A binder for this site on a Streptomyces antibiotic biosynthesis monooxygenase has a mixed surface to satisfy. Greasy side chains from helices, strands and a loop lie beside acidic groups, and covering the first kind means finding partners for the second or leaving them in water. Our binder is an antibody Fv. Every structure and binding verdict here comes from prediction, and none has been measured.

Target: MPVVVATVRTKPGRREDVLAAFRRHTPAVHAEPGCLLYAVHSGEDRVTVIENWADQASLDAHSAGPALEAIGAEIAEALAAPVDVAVLQPVPAGEPGKDRLPQT

Starting design: VH: QVQLVQSGAEVKKPGASVKVSCKASGLTHHSYYINWVRQAPGQGLEWMGEILIFSHAAYYDEKFQGRVTMTRDTSISTAYMELSRLRSDDTAVYYCARSYLWYPIGLAYWGQGTTVTVSS VL: DIQMTQSPSFLSASVGDRVTITCRASQSISNYLAWYQQKPEKAPKRLIYKASSLDSGVPSRFSGSGSGTEFTLTISSLQPEDFATYYCQQYLLKSRTFGQGTKLEIK

Predicted structure:
């Protein structure tokens, strides 16, 4: 179950435009097969999405999907840098329920 | 520093397939595409397609639909382009080049090129 | 499919000349245009992106302008090392089409 952490660094004054784009399209991402988590977070001049997908095939379909394409088109001029994307695997350790992303 | 290193030259017969590799070094977990661009002798640059390196999402120019497959192996930071049913007019230098998801800076980094010769 | 048309296809000029290469898109591409320089038997090198942004390490004699459908690459004072073929590329839409190229020869 791949975990994705995607960070969008925003130009000064453009963070809210990026957040608005994610708000518009996040419901469509949640409806995509295999979307276990798609959680948008804001920080100083950045927006970070924490994602969990059922399998690689679900992530691949999302990556080519219309919702992500729409987000990209809406935010391209607001980016200060290339989007940083890490595809990660969980490393179980310690207390169960505290060492993994929440499910449903 | 980002570097793209391609596999060596290939000689093929018509009807065969060729698979060219492109290994990326440097910051390899950013959201980027590997684009494939070819150049026949004395000709211009021809965009073939792109693949998103952290997934299997690929887009092919319609000219190559049905003959080209772009893949990747993130464990070794390598992208592949396979062209099937080769013809003599597929003789070209094949380049890989890196662009970024949503970040509109064109083809920032290029491989050294791979010469593919198709002759009977 | 966006067609990219460069002019001229061939240009001969002297060291010190100002040269201009034009690229026309078949539909608006905003400013999503790059210029590449390619020397014989070498991979292309990006000179300019977003129509007018000069790449790191590219001499200031190179400049780009335009938006929408018409774009120019200008070399303000041609140097011997500028002998090359120049390509524009749009990257707003897929496919990411190239112009046919402009071969620049130094007299």
């Amino acid at each position: 179950m791949p975990v994705v952490v995607a960070t969008v660094r925003t130009k000064p004054g453009r963070r809210e435009d990026v957040l608005a784009a994610f708000r518009r399209h996040t419901p469509a991402v949640h409806a995509e097969p295999g979307c276990l988590l798609y959680a948008v977070h804001s920080g100083e001049d950045r927006v970070t999405v924490i994602e969990n997908w059922a399998d690689q095939a679900s992530l691949d379909a999302h990556s080519a999907g219309p919702a992500l394409e729409a987000i990209g088109a809406e935010i391209a001029e607001a980016l200060a840098a290339p989007v940083d994307v890490a595809v990660l695997q969980p490393v179980p350790a310690g207390e169960p329920g505290k060492d993994r992303l929440p499910q449903t | 520093q980002v570097q793209l290193v391609q596999s060596g030259a290939e000689v093929k017969k018509p009807g065969a397939s060729v698979k060219v590799s492109c290994k990326a070094s440097g910051l390899t977990h950013h959201s980027y595409y590997i684009n494939w661009v070819r150049q026949a002798p004395g000709q211009g640059l021809e965009w073939m397609g792109e693949i998103l390196i952290f997934s299997h999402a690929a887009y092919y120019d319609e000219k190559f639909q049905g003959r080209v497959t772009m893949t990747r192996d993130t464990s070794i930071s390598t992208a592949y382009m396979e062209l099937s049913r080769l013809r003599s007019d597929d003789t070209a230098v094949y380049y890989c080049a890196r662009s970024y998801l949503w970040y509109p800076i064109g083809l920032a980094y290029w491989g050294q090129g791979t010469t593919v010769t198709v002759s009977s | 499919d966006i067609q990219m048309t460069q002019s001229p296809s061939f240009l001969s000029a002297s060291v010190g000349d100002r040269v201009t290469i034009t690229c026309r898109a078949s539909q608006s591409i905003s400013n999503y245009l790059a210029w590449y320089q390619q020397k014989p038997e070498k991979a292309p090198k990006r000179l300019i992106y977003k129509a007018s942004s000069l790449d790191s390490g590219v001499p200031s004699r190179f400049s780009g302008s335009g938006s929408g459908t018409e774009f120019t690459l200008t070399i303000s004072s041609l140097q011997p090392e500028d002998f090359a073929t120049y390509y524009c590329q749009q990257y707003l839409l897929k496919s990411r089409t190239f112009g046919q190229g402009t071969k620049l020869e130094i007299k």

HC and LC mark the binder's heavy and light chains, and residues without either label belong to the target. Numbering runs sequentially along each chain. The starting design is the current lead until a mutant outranks it.

How does HC H29→S with HC Y103→S rate for affinity: positive, negative or null? Prediction: negative, most likely. HC H29 only grazes D84, while HC Y103 rests against L79, A81 and P82. The mutant cannot be placed reliably on the target. Losing the tyrosine ring is a plausible cause, but the two mutations are not separated.

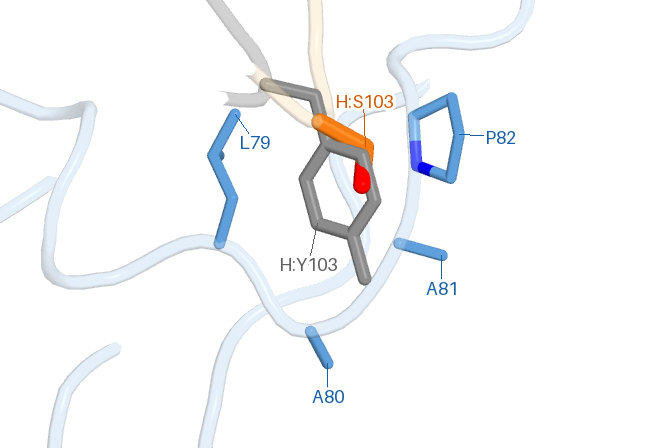
HC Y103→S overlaid on the earlier pose near L79 to P82, with the old side chain gray, the new one orange and target residues blue. In every panel, a dashed line is a polar contact in that particular model; the description keeps to bonds found in a majority of the models.

Would HC S55→A strengthen the binder's grip? Prediction: no, it weakens it. This serine, in the second heavy-chain binding loop, sits against D60. Alanine removes just the hydroxyl, yet the pose becomes uncertain, suggesting that a polar group matters here.

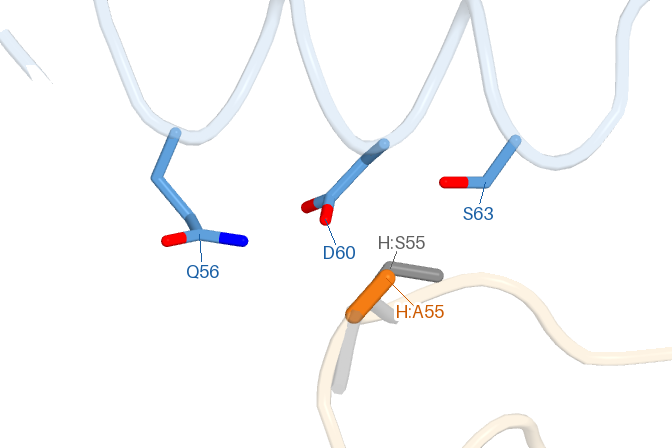
HC S55→A on the earlier pose, beside Q56, D60 and S63.

Does HC Y103→M bind more tightly than the current lead? Prediction: no, binding is weaker. No dependable pose emerges. Methionine is hydrophobic, but its flexible chain probably cannot replace a flat ring against L79, A81 and P82.

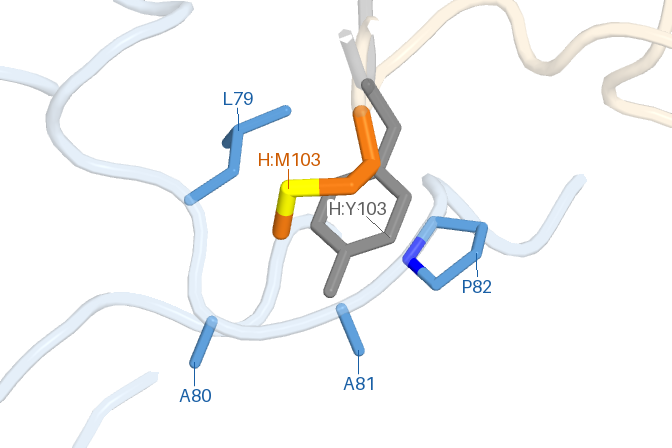
HC Y103→M on the earlier pose, facing L79 to P82.

Is HC Y100→M positive, negative or null for affinity? Prediction: null, most likely, so the tyrosine stays. Both side chains reach from the third heavy-chain loop to P82, a nonpolar contact that apparently needs no aromatic ring.

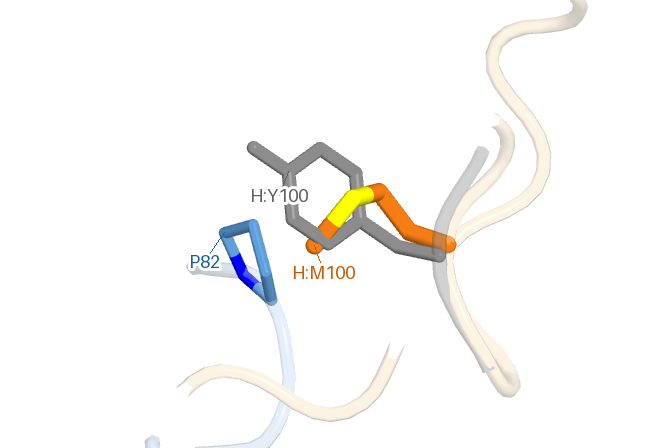
HC Y100→M next to P82.

Would HC S55→K tighten the hold on the target? Prediction: no, it loosens it greatly. Lysine might seem a natural partner for acidic D60, which the serine touches, but the mutant finds no convincing fit. Its length may outweigh any charge attraction.

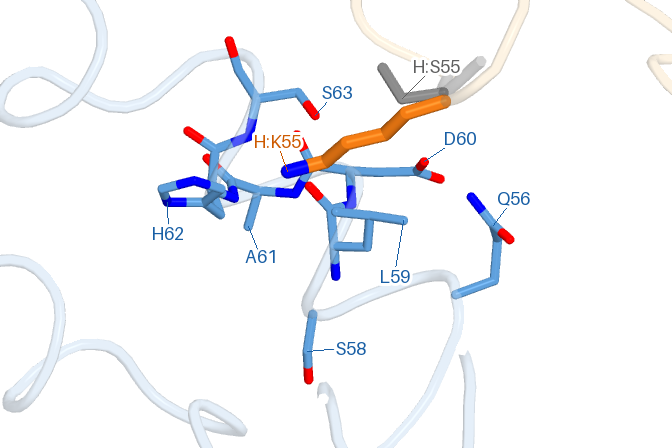
HC S55→K on the earlier pose, among Q56, L59, D60 and S63.

Does HC H29→I with HC H30→L bind more tightly than the current lead? Prediction: yes, and both mutations carry forward. In the first heavy-chain loop, HC I29 settles against D84, which the histidine only brushed. HC L30 lightly touches V85 and V87, where its predecessor skimmed V83, D84 and V85. Elsewhere, HC W102 gains contact with I71. The loop may sit better along this valine-rich stretch, though this comparison credits neither mutation alone.

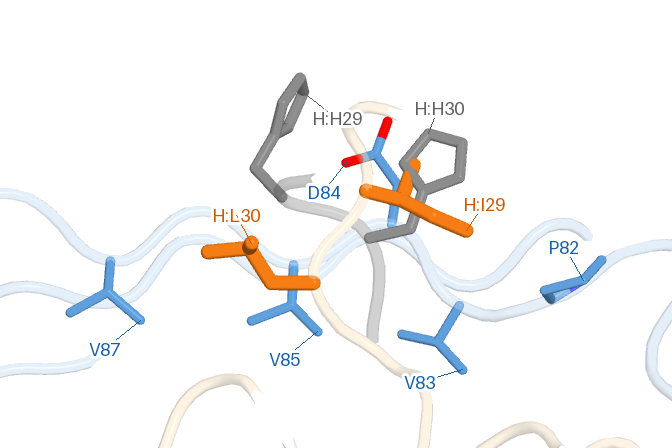
HC H29→I and HC H30→L alongside P82 to V85 and V87.

How would you rate HC S31→R for affinity? Prediction: strongly negative. The serine hydrogen-bonds to the V83 backbone and nestles against V83 and V85. With arginine the placement is unreliable, probably because a long, charged side chain suits neither the close approach nor the valines.

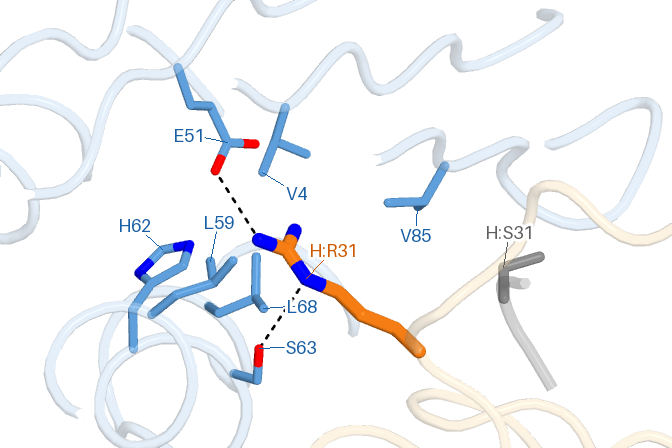
HC S31→R with target residues including E51, L59, H62 and V85.

Would HC Y100→T plus LC N31→I strengthen the grip? Prediction: no, it becomes far weaker. In the current lead, HC Y100 leans on P82 and LC N31 just reaches E77. The mutant has no trustworthy pose. Threonine may be too short, or isoleucine unwelcome beside a carboxylate, and either could be responsible.

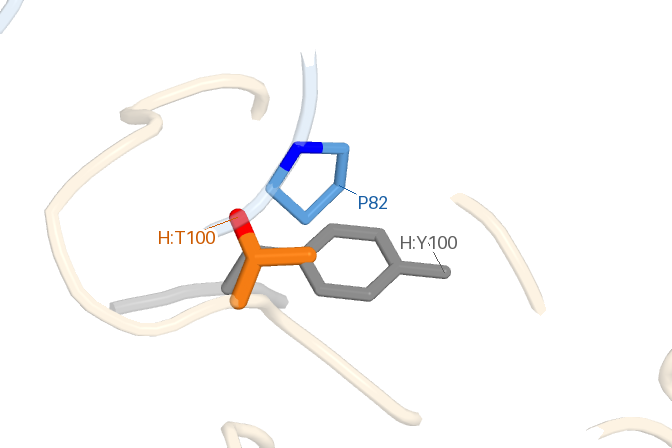
HC Y100→T beside P82.

Does HC S31→M with HC S55→E outbind the current lead? Prediction: no, binding is much weaker. Both serines make hydrogen bonds in this lead, HC S31 to the V83 backbone and HC S55 to S63. The mutant's contacts are uncertain. Added bulk at either position could hurt, as could repulsion between glutamate and D60.

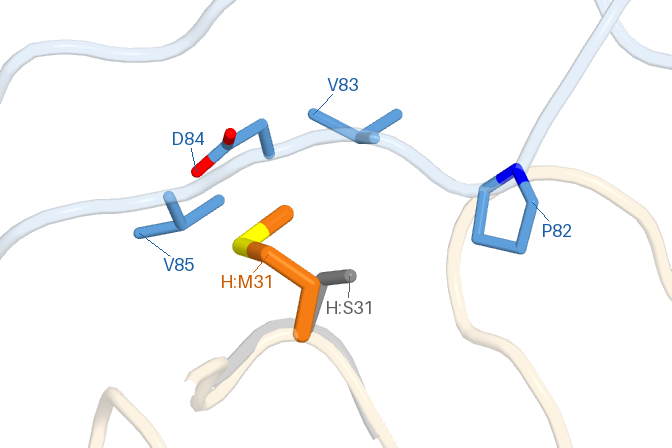
HC S31→M on the earlier pose, along P82 to V85.

Is HC H56→G with HC Y100→E positive, negative or null? Prediction: very negative for affinity. HC H56 contacts Q56 and hydrogen-bonds to D60 through both backbone and side chain. Glycine deletes that side chain, while glutamate puts charge where HC Y100 met nonpolar P82. Either might explain why no clear pose remains.

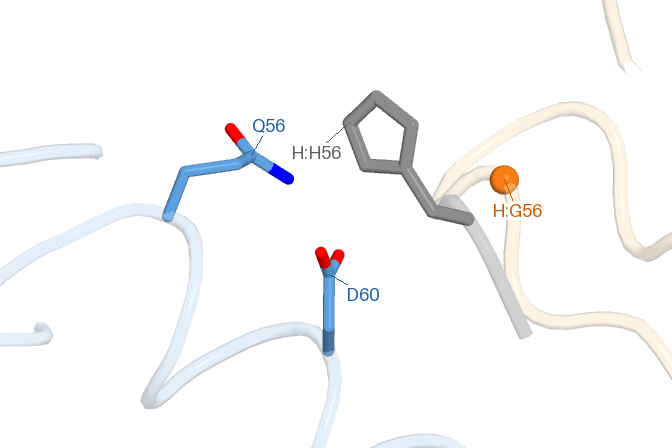
HC H56→G on the earlier pose, near Q56 and D60.

Would HC S55→R give a firmer grip? Prediction: no, a far weaker one. Serine fits against D60 while bonding to S63, and the arginine mutant cannot be positioned with confidence. As with lysine, crowding is the likely trouble.

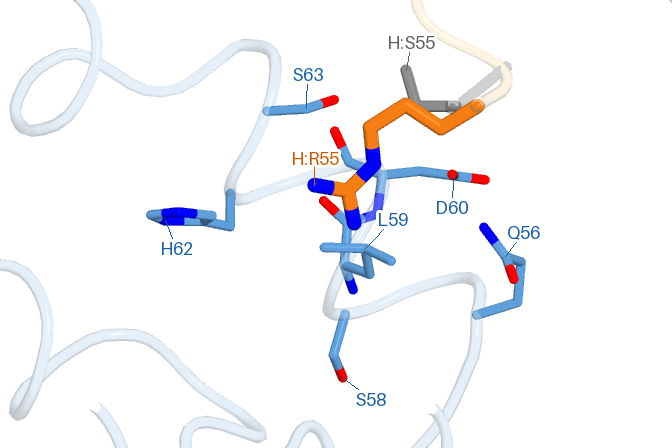
HC S55→R on the earlier pose, among Q56, L59, D60 and S63.

Does HC S31→G bind more tightly than the current lead? Prediction: yes, and it becomes the new lead. Glycine gives up the serine's hydrogen bond and only skims V83 and V85. Its neighbor HC L30, however, now presses against V85 and forms a backbone-to-backbone hydrogen bond with it, while HC A57 gains contact with S63. Removing the side chain seems to let the loop meet the target strand more comfortably.

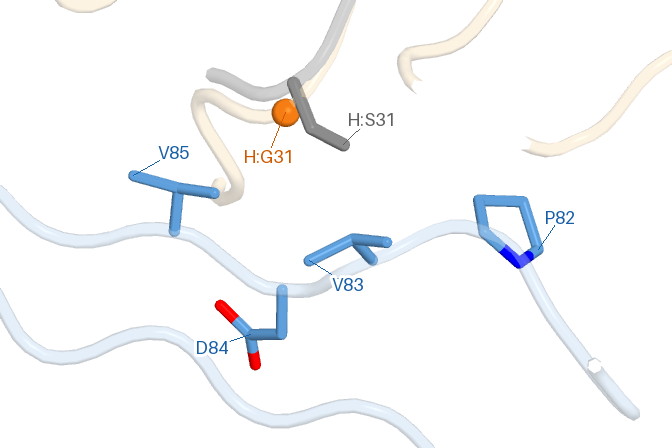
HC S31→G beside P82 to V85.

On this new lead, how does HC S55→K rate for affinity? Prediction: strongly negative again. The serine still meets D60 and S63, and lysine again leaves the pose unresolved. Changing the first loop has apparently made no room in the second.

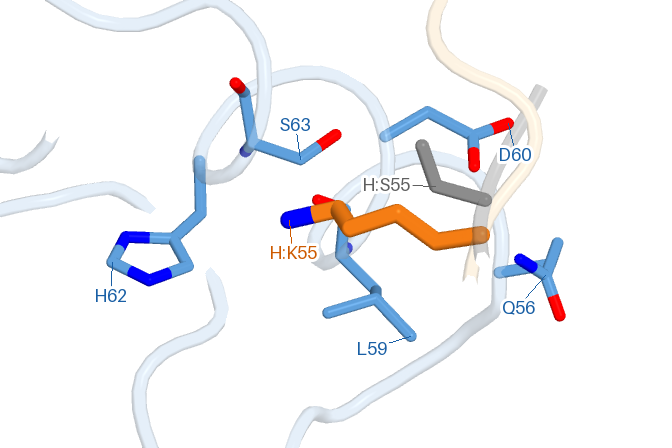
HC S55→K on the earlier pose, near Q56, D60, H62 and S63.

Would HC S55→R strengthen binding in this background? Prediction: no, it weakens it sharply. No credible arrangement replaces the serine's contacts with D60 and S63. Taken with the alanine result, this points to a position that needs both small size and polarity.

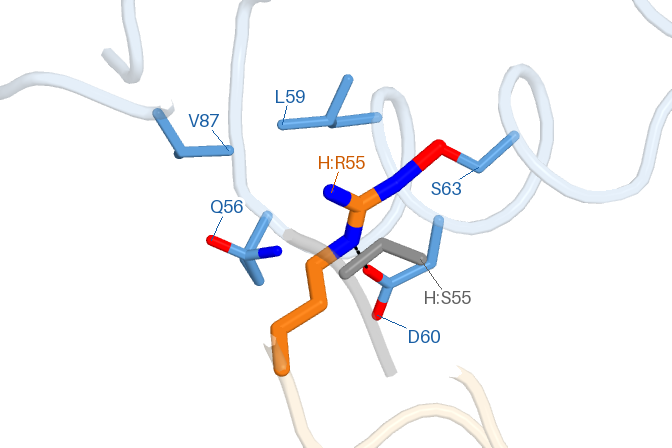
HC S55→R with Q56, L59, D60, S63 and V87.

Does HC L30→H with HC P104→W bind more tightly than the current lead? Prediction: no, far less tightly. HC L30 lies against V85 and V87, and HC P104 against A76, but the mutant's placement is doubtful. Swapping compact, rigid proline for tryptophan could distort the third loop, although losing the leucine may also contribute.

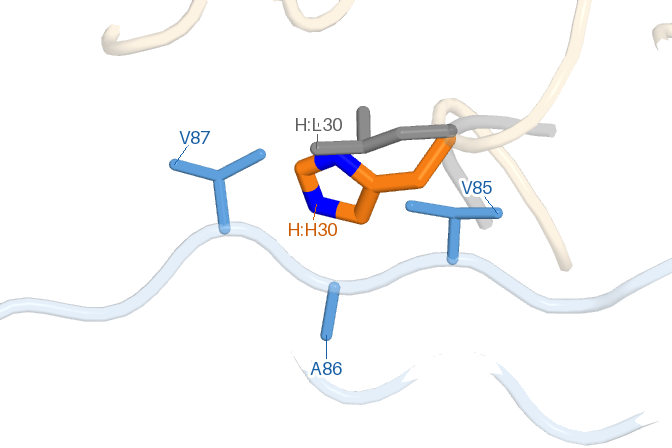
HC L30→H beside V85, A86 and V87.

Is HC Y103→F positive, negative or null for affinity? Prediction: probably null, and the lead keeps tyrosine. Phenylalanine covers the same four residues, L79, A80, A81 and P82. Since methionine falls short here, the ring appears to matter much more than its hydroxyl.

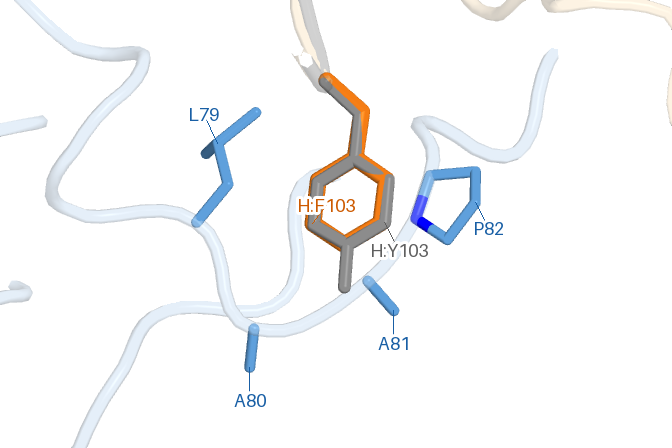
HC Y103→F facing L79 to P82.

Would HC L52→Q improve the grip? Prediction: no, it weakens it greatly. The leucine makes only glancing contact with S63, yet glutamine yields no reliable pose. The interface contacts do not explain so large a loss.

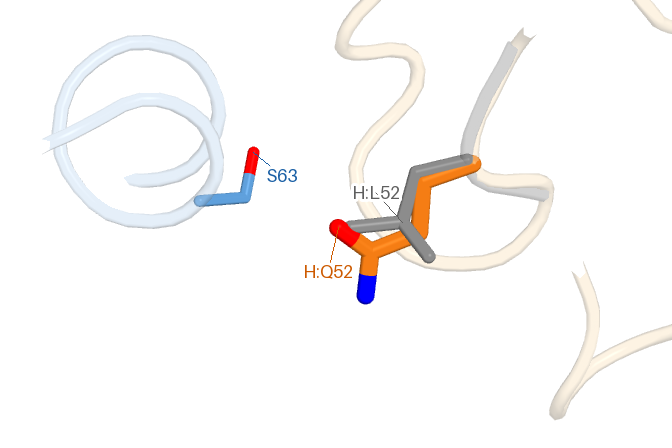
HC L52→Q on the earlier pose, near S63.

Does HC I29→H bind more tightly than the current lead? Prediction: yes, and the mutation is kept. Isoleucine's contact with D84 gives way to a backbone-to-backbone hydrogen bond between HC H29 and V85, and HC G31 gains another with V83. HC L30 loses its bond to V85 and its packing against V85 and V87. The loop appears to shift along the target, trading side-chain contact for better backbone pairing.

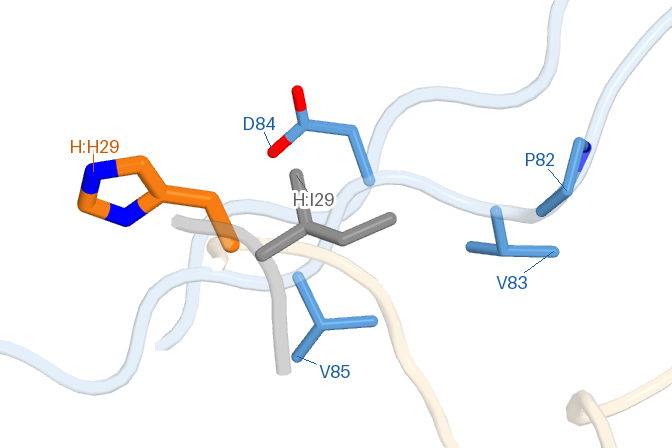
HC I29→H alongside P82 to V85.

That mutant is the best design of the series: VH: QVQLVQSGAEVKKPGASVKVSCKASGLTHLGYYINWVRQAPGQGLEWMGEILIFSHAAYYDEKFQGRVTMTRDTSISTAYMELSRLRSDDTAVYYCARSYLWYPIGLAYWGQGTTVTVSS VL: DIQMTQSPSFLSASVGDRVTITCRASQSISNYLAWYQQKPEKAPKRLIYKASSLDSGVPSRFSGSGSGTEFTLTISSLQPEDFATYYCQQYLLKSRTFGQGTKLEIK

With histidine back at HC position 29, it differs from the start only by HC H30→L and HC S31→G. It is predicted to bind far better than the starting design, with moderate confidence in the modelled interface.

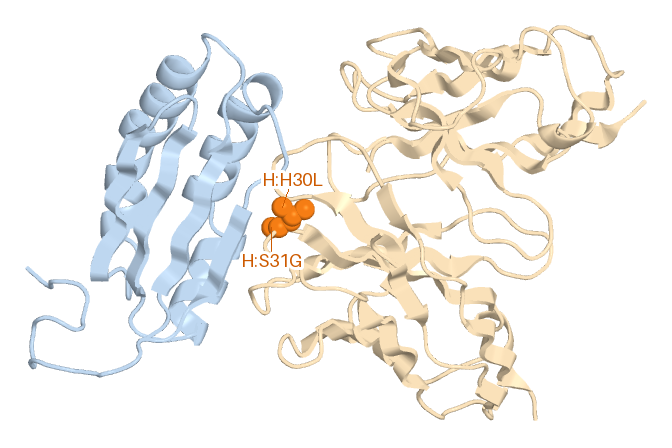
The final complex, with the target pale blue, the binder pale orange and the changed residues HC L30 and HC G31 as orange spheres.

The predictions favor a binder that pairs its backbone with V83 and V85, here through HC G31 and HC H29, with HC L30 between them resting on P82. Glycine is the best residue tried at HC position 31. Large hydrophobic side chains cover the greasy surface: HC W102 touches V8, F22, L68, I71, G72, I75 and V83, and HC F54 meets V85 and V87, though neither is varied here. HC position 103 prefers an aromatic ring against the L79 to P82 loop, whereas HC position 100 accepts tyrosine or methionine.

Around the acidic residues, the models favor a small, polar serine at HC position 55 and retain HC H56 hydrogen-bonded to D60. E77 takes a hydrogen bond from LC Y32 and a salt bridge from LC K50, although that lysine also lies near the like-charged K11. Keeping HC L52 and HC P104 is the cautious choice. Above all, the predictions argue against long side chains at HC positions 31 and 55, even when a nearby opposite charge makes one look inviting.